The target is dynein light chain from Trichoderma asperellum. The site runs from the end of a charged helix, through a short loop, into a strand.

Target sequence: MADRPADAVNVREKLEAQIKSADMTEDMQQECIEVAQEAMSKFTIEKDIAQHIKRTMDERKGPTWHCIVGRNFGSFVTHETKHFIYFYLGHCAILLFKTQ

Starting antibody Fv: VH: QVQLTESGPGLVAPSQSLSITCTVSGFSLTYLLDHWVRQPPGKGLEWLVVIQYDGDAAYNSALKSRLSISKDNSKSQVFLKMNSLQTDDTAMYYCARSLAMDYWGQGTTLTVSS VL: DIELTQSPATLSVTPGDSVSLSCRASQSVDDSLHWYQQKSHESPRLLIKYADELESGIPSRFSGSGSGTDFTLSINSVETEDFGMYFCQQSYTGLSTFGGGTKLEIK

In silico complex, binder last:
């Protein structure tokens, strides 16, 4: 009885963000990234990730936030000043911004 | 367990100002937002104002000129001021927490009468 | 501001009946619609958040449905403790609003 599979190789707890575009303070950029990292740790379906991010930001910073999660998309949006970030976590592209 | 408790003056004369306080106790929910909501006797709920943890606020459009809200996060307190009180401001005043208001205080009654 | 219209204003039922309460928004609020129960001399209590998510500790006979502008709170087999006022609330914008309420009363 010596042919058991080897242990799993490794686990990555947090993905490093690549910020592609931002109109946002550094503190808020870091908070958005942390919220997204938490969402990706809890959910695998892109819609559920986006919902968690949007709802968390609405609660913390007030409505109305919008979030798109995907791999390959174009976007053109209007946002409230200092409330826009577009970044990658791994292969997920995350667009997050506030209107009003 | 989280508790919200309102405190206020009870009875105030017309044209005066209201100051009421919501005190939050229990574990910290400091990143959540807080609301004031009122209910005149026998009537429905009227949303007044919300304040975020950082102090940013939004006000009921019809009452904005008479309302101000502030908070002291170190004491877990939220303060509502309403100016130019009239008899139709008589109501139960509640504080509540989060967008889906899952925590409510027991309310404090304000009566505006000469 | 977003208006919420609740109907009917009053609903008279016998314990054991199943009922549906309506809330209509003047414009879309997506799923940012929440339901509250208020009994006499008590604070409101959250029942349903985000249209259809049952709050912890609320009996499973309560359920919510809808999105956009049309929302329904359903009570399967009304119990005597369910009589009271029911309110909907939207949190879609930073200027939250409540509906006018539906009174659920014993027939």
């Amino acid at each position: 009885m010596a042919d058991r599979p080897a242990d799993a190789v490794n686990v990555r707890e947090k993905l490093e963000a690549q910020i592609k575009s931002a109109d946002m303070t550094e503190d808020m950029q870091q908070e958005c990234i942390e919220v997204a990292q938490e969402a990706m740790s809890k959910f695998t379906i892109e819609k559920d990730i986006a919902q968690h991010i949007k709802r968390t930001m609405d609660e913390r910073k007030g409505p109305t936030w919008h979030c798109i999660v995907g791999r390959n998309f174009g976007s053109f949006v209007t946002h409230e000043t200092k409330h826009f970030i577009y970044f990658y976590l791994g292969h997920c592209a995350i667009l997050l911004f506030k209107t009003q | 367990q989280v508790q919200l408790t309102e405190s206020g003056p009870g009875l105030v004369a017309p044209s005066q100002s209201l100051s009421i306080t919501c005190t939050v106790s229990g574990f910290s929910l400091t990143y959540l937002l807080d609301h004031w909501v009122r209910q005149p006797p026998g009537k429905g709920l009227e949303w007044l104002v919300v304040i975020q943890y950082d102090g940013d606020a939004a006000y009921n459009s019809a009452l904005k000129s008479r309302l101000s809200i502030s908070k002291d996060n170190s004491k877990s307190q939220v303060f509502l001021k309403m100016n130019s009180l009239q008899t139709d401001d008589t109501a139960m005043y509640y504080c509540a927490r989060s967008l889906a208001m899952d925590y409510w205080g027991q309310g404090t009654t304000l009566t505006v009468s000469s | 501001d977003i208006e919420l219209t609740q109907s009917p204003a009053t609903l008279s039922v016998t314990p054991g009946d199943s009922v549906s309460l309506s809330c209509r928004a003047s414009q879309s609020v997506d799923d940012s619609l929440h339901w509250y129960q208020q009994k006499s001399h008590e604070s409101p209590r959250l029942l349903i958040k985000y249209a259809d998510e049952l709050e912890s500790g609320i009996p499973s006979r309560f359920s919510g449905s809808g999105s956009g502008t049309d929302f329904t709170l359903s009570i399967n087999s009304v119990e005597t403790e369910d009589f009271g006022m029911y309110f909907c609330q939207q949190s879609y914008t930073g200027l939250s609003t409540f509906g006018g309420g539906t009174k659920l009363e014993i027939k």

All structures, and every verdict on whether binding rises, falls or holds, come from computation rather than measurement. Numbering is sequential along each chain. Each candidate is built on and compared with the best design so far, called the reference.

## Candidate 1

What do heavy-chain L29→Q and Y31→K do alongside light-chain Y92→W?

Result: Computed binding goes up, and this becomes the reference. Heavy-chain K31 still lies against target R60, despite their like charges, and adds a salt bridge to target E31. Light-chain W92 keeps its backbone hydrogen bond to target T64, while its larger ring covers T64 and H66. Heavy-chain position 29 makes no lasting contact either way.

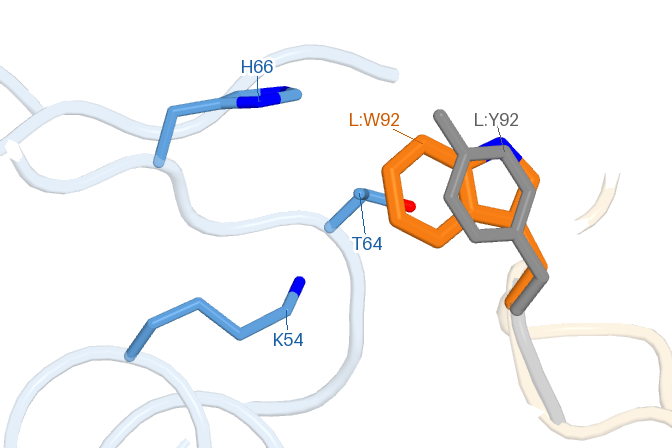
Light-chain Y92→W near target K54, T64 and H66, with the old side chain gray, the new orange and target residues blue. Dashes in these pictures mark polar contacts in a single prediction; the discussion ignores those that don't recur across predictions.

## Candidate 2

How about heavy-chain L99→N with light-chain G94→A?

Result: The pair scores far below the reference. Heavy-chain L99 rested on target D58, E59 and P63, with a backbone hydrogen bond to E59; polar asparagine keeps only the E59 packing. Light-chain position 94 still just grazes target P63, so losing leucine is the likelier cause.

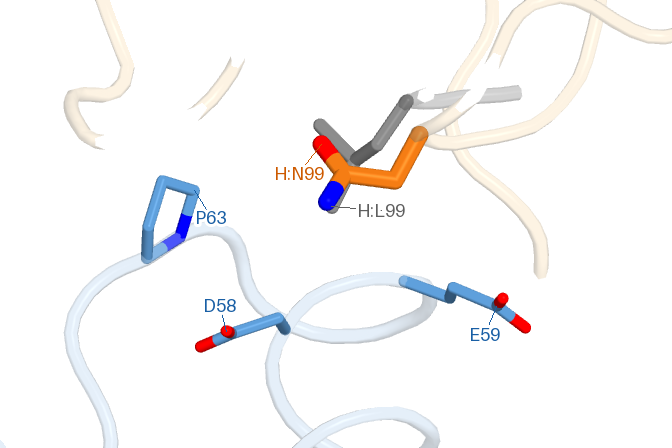
Heavy-chain L99→N beside target D58, E59 and P63.

## Candidate 3

What if heavy-chain Q52→S and D56→N accompany L99→N?

Result: Predicted binding is much weaker. Heavy-chain N99 again lacks the target D58 and P63 contacts, position 52 loses its hydrogen bond to target K61, and light-chain W92 loses its packing. A new salt bridge from heavy-chain D54 to target K61 apparently cannot compensate.

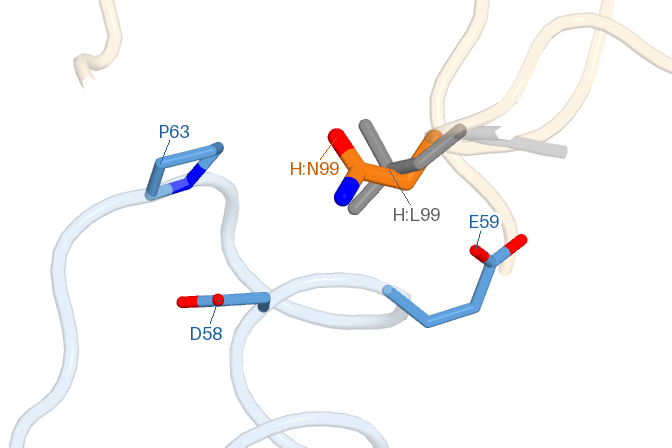
Heavy-chain L99→N with target D58, E59 and P63.

## Candidate 4

How does heavy-chain K31→Y fare with light-chain Y50→Q?

Result: It underperforms badly in silico, with no reliable pose. The edits remove the lysine that paired with target E31 and the ring that lay on target R55; either loss could matter.

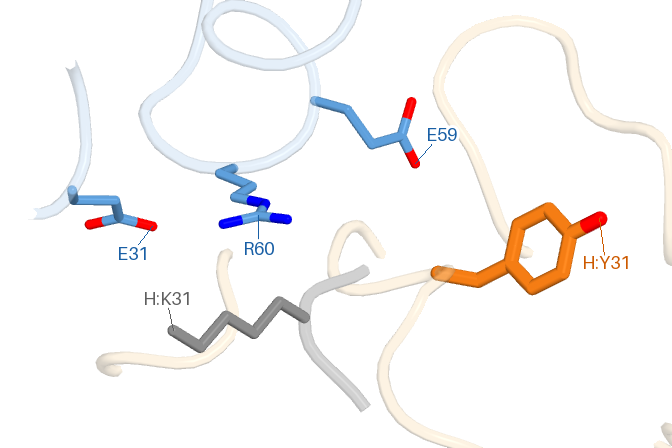
Heavy-chain K31→Y, overlaid on the reference pose, near target E31, E59 and R60.

## Candidate 5

What follows from heavy-chain L33→F and light-chain G94→P?

Result: Computed binding drops sharply. Phenylalanine extends its position's contact from target E59 through G62, and proline meets target P63. However, heavy-chain K31 and Q52 lose packing and L99 loses its backbone hydrogen bond, suggesting that the added bulk displaces neighbours.

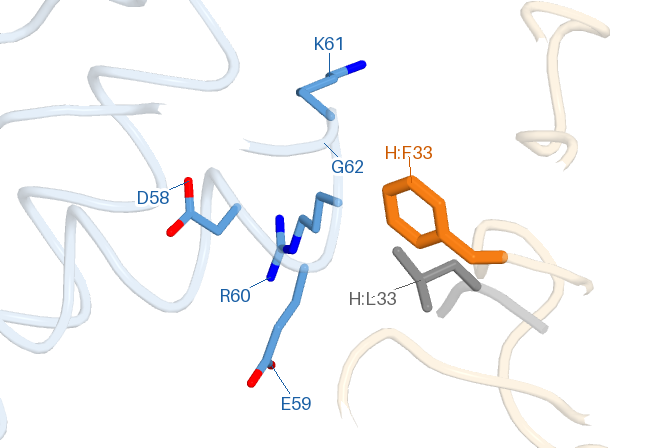
Heavy-chain L33→F against target D58 through G62.

## Candidate 6

What about heavy-chain L33→A, Q52→S and D56→N, plus light-chain L95→I?

Result: This is predicted to bind more tightly and becomes the reference. Heavy-chain A33 trades packing for a backbone hydrogen bond to target E59. Heavy-chain S52 bonds to the backbone of target R60, where glutamine bonded to K61, and heavy-chain N56 now takes up the K61 backbone.

Heavy-chain Y53 and D54 also gain backbone-to-backbone bonds with target E59 and R60, although heavy-chain L99 leaves target P63. Smaller side chains plausibly let the loops settle closer. Light-chain position 95 stays out of steady contact.

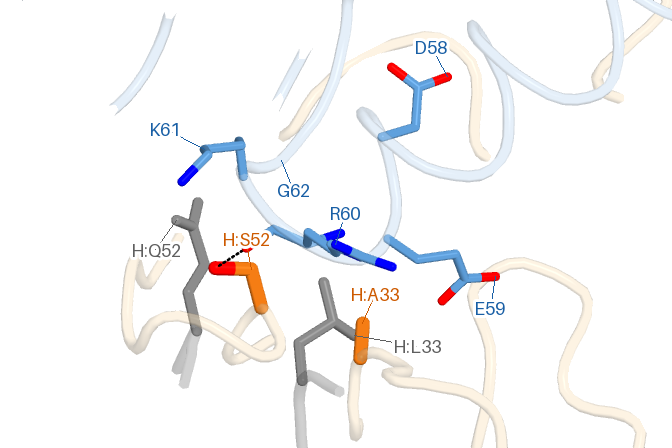
Heavy-chain Q52→S and L33→A beside target D58 through G62.

## Candidate 7

What happens with heavy-chain Y53→T and D54→S and light-chain G94→L?

Result: They are predicted to diminish binding greatly. Both new heavy-chain residues hydrogen-bond to the target R60 backbone, but packing against R60 and K61 disappears, as does the K61 salt bridge. Leucine's contact with target P63 seems a poor exchange.

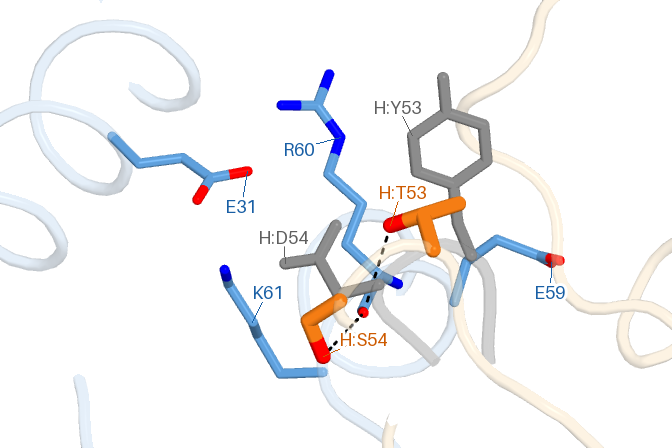
Heavy-chain D54→S and Y53→T near target E31 and E59 through K61.

## Candidate 8

Where does heavy-chain S52→Y lead with light-chain E53→W and S91→I?

Result: The candidate scores below the reference. Tyrosine spreads over target K61 through P63 but gives up serine's hydrogen bond, and heavy-chain D54 and N56 lose their polar links to target K61. Neither new light-chain residue makes steady contact, and one salt bridge to target R55 goes.

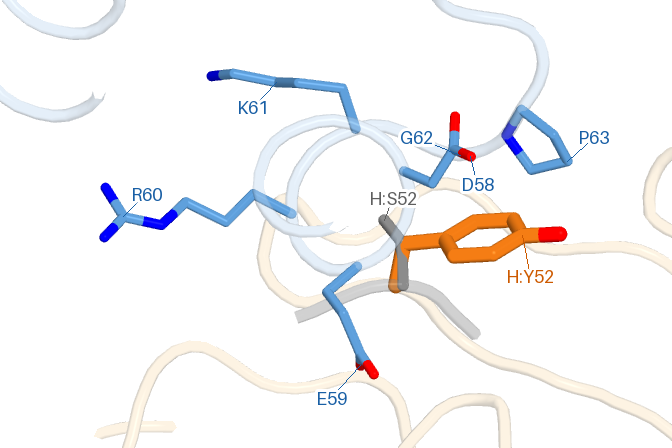
Heavy-chain S52→Y beside target D58 through P63.

## Candidate 9

How do heavy-chain L32→F and L99→Y combine with light-chain Y50→F?

Result: Computed binding is about level, so the reference stays. The pose shifts: heavy-chain position 32 moves from target E59 to R60, heavy-chain Y99 spans target E59 through P63, and light-chain F50 reaches target D58 and E59 besides R55. Heavy-chain K31 leaves target R60, and gains and losses appear to cancel.

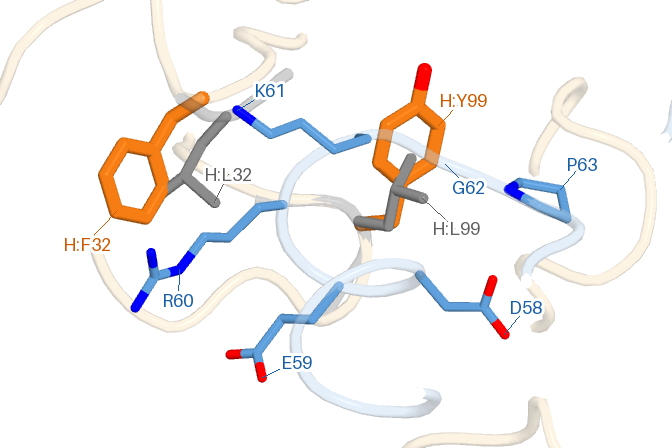
Heavy-chain L99→Y and L32→F near target D58 through P63, with the old binder overlaid on the new pose.

## Candidate 10

What comes of heavy-chain Y53→K and L99→H with light-chain D31→W?

Result: Predicted binding falls steeply, and the pose is uncertain. Lysine may be repelled by target R60, where tyrosine used to rest, and tryptophan cannot replace aspartate's salt bridge to target R55.

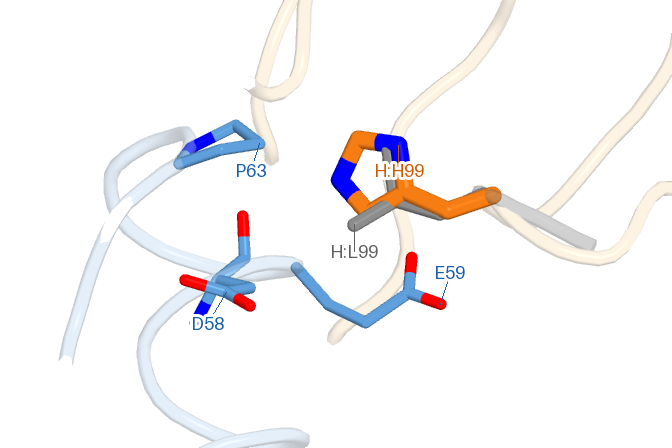
Heavy-chain L99→H, overlaid on the reference pose, near target D58, E59 and P63.

## Candidate 11

And heavy-chain A33→L, S52→D and S98→G?

Result: These score far below the reference. Each position loses a hydrogen bond to target E59 or R60. Leucine adds packing, but heavy-chain K31 and L32 lose theirs, again suggesting crowding. Aspartate hardly reaches target R60 and K61 despite its complementary charge.

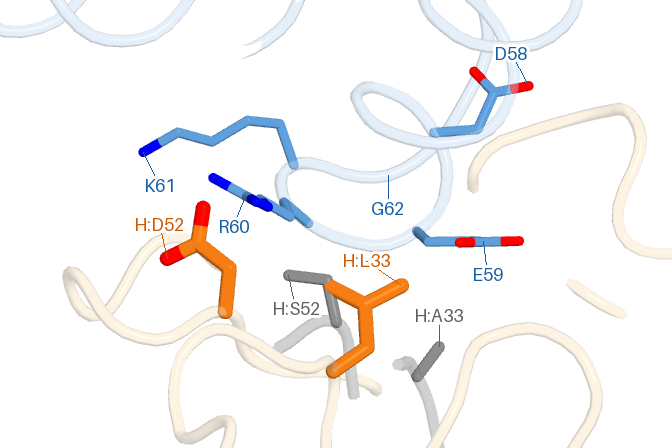
Heavy-chain A33→L and S52→D beside target D58 through G62.

## Candidate 12

What is the effect of heavy-chain K31→L, S52→D and N56→Y?

Result: The candidate is predicted to bind much more weakly. No dependable pose explains why, though two of the replaced residues had hydrogen-bonded to the target backbone at R60 and K61.

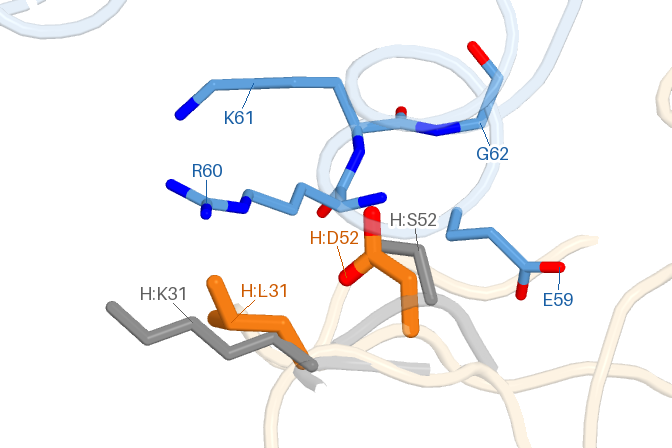
Heavy-chain S52→D and K31→L, overlaid on the reference pose, near target E59 through G62.

## Candidate 13

How do heavy-chain Y53→E and D54→Y perform with light-chain W92→L?

Result: They underperform severely in silico and cannot be placed with confidence. Possible costs include the rings against target R60, T64 and H66, and the salt bridge to target K61.

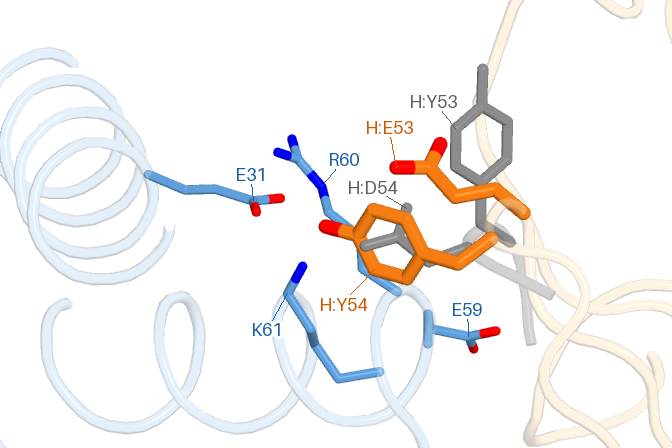
Heavy-chain D54→Y and Y53→E, overlaid on the reference pose, near target E31 and E59 through K61.

## Candidate 14

What if heavy-chain D54→L and L99→G join light-chain D31→G and G94→L?

Result: Computed binding goes far down, without a trustworthy pose. Removing acidic partners of target K61 and R55, along with the leucine against target D58 and E59, probably strips away too many anchors.

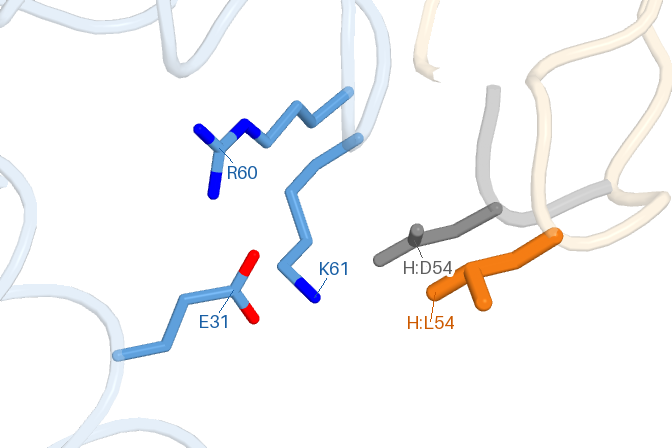
Heavy-chain D54→L, overlaid on the reference pose, near target E31, R60 and K61.

## Candidate 15

What does heavy-chain D102→E do with light-chain G94→A?

Result: The pair is predicted to boost binding and is kept. The contacts do not explain this: heavy-chain position 102 has no steady contact before or after, light-chain A94 only brushes target P63 as glycine did, and heavy-chain S98 loses its hydrogen bond to target E59.

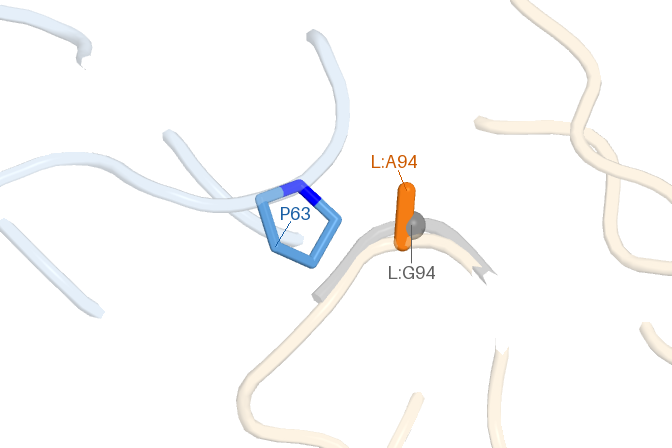
Light-chain G94→A near target P63.

## What does this target want?

Candidate 15, which also carries the edits of candidates 1 and 6, is the best design. It scores far above the start, with a confidently predicted interface.

Final sequence: VH: QVQLTESGPGLVAPSQSLSITCTVSGFSQTKLADHWVRQPPGKGLEWLVVISYDGNAAYNSALKSRLSISKDNSKSQVFLKMNSLQTDDTAMYYCARSLAMEYWGQGTTLTVSS VL: DIELTQSPATLSVTPGDSVSLSCRASQSVDDSLHWYQQKSHESPRLLIKYADELESGIPSRFSGSGSGTDFTLSINSVETEDFGMYFCQQSWTAISTFGGGTKLEIK

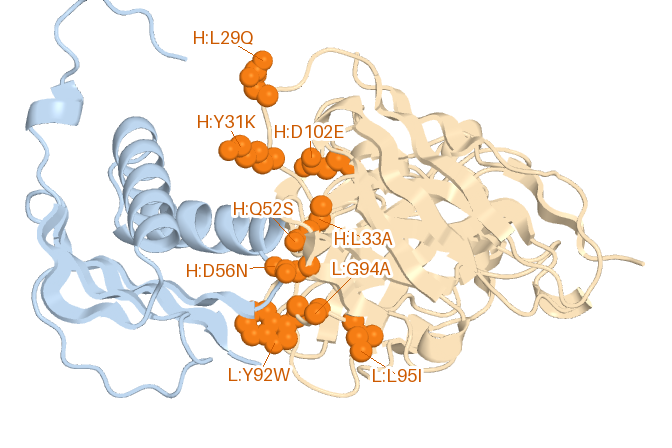
The final complex, with the target pale blue, the binder pale orange and side chains that differ from the start as orange spheres.

The predictions favor heavy-chain loops that hydrogen-bond closely to target E59, R60 and K61. On the heavy chain, that means small A33 and S52, polar N56, aromatic Y53 and long K31 against target R60, and acidic D54 opposite target K61. Heavy-chain L32 and L99 supply nonpolar packing, with aromatic replacements tolerated in one combination.

On the light chain, they favor acidic D31 and E53 and a ring at position 50 around target R55, plus W92 over target T64 and H66.

They disfavor bulk at heavy-chain 33 and 52, asparagine at heavy-chain 99, and trading salt bridges or hydrogen bonds for extra packing. Because edits always came in groups, each single-position preference remains an inference.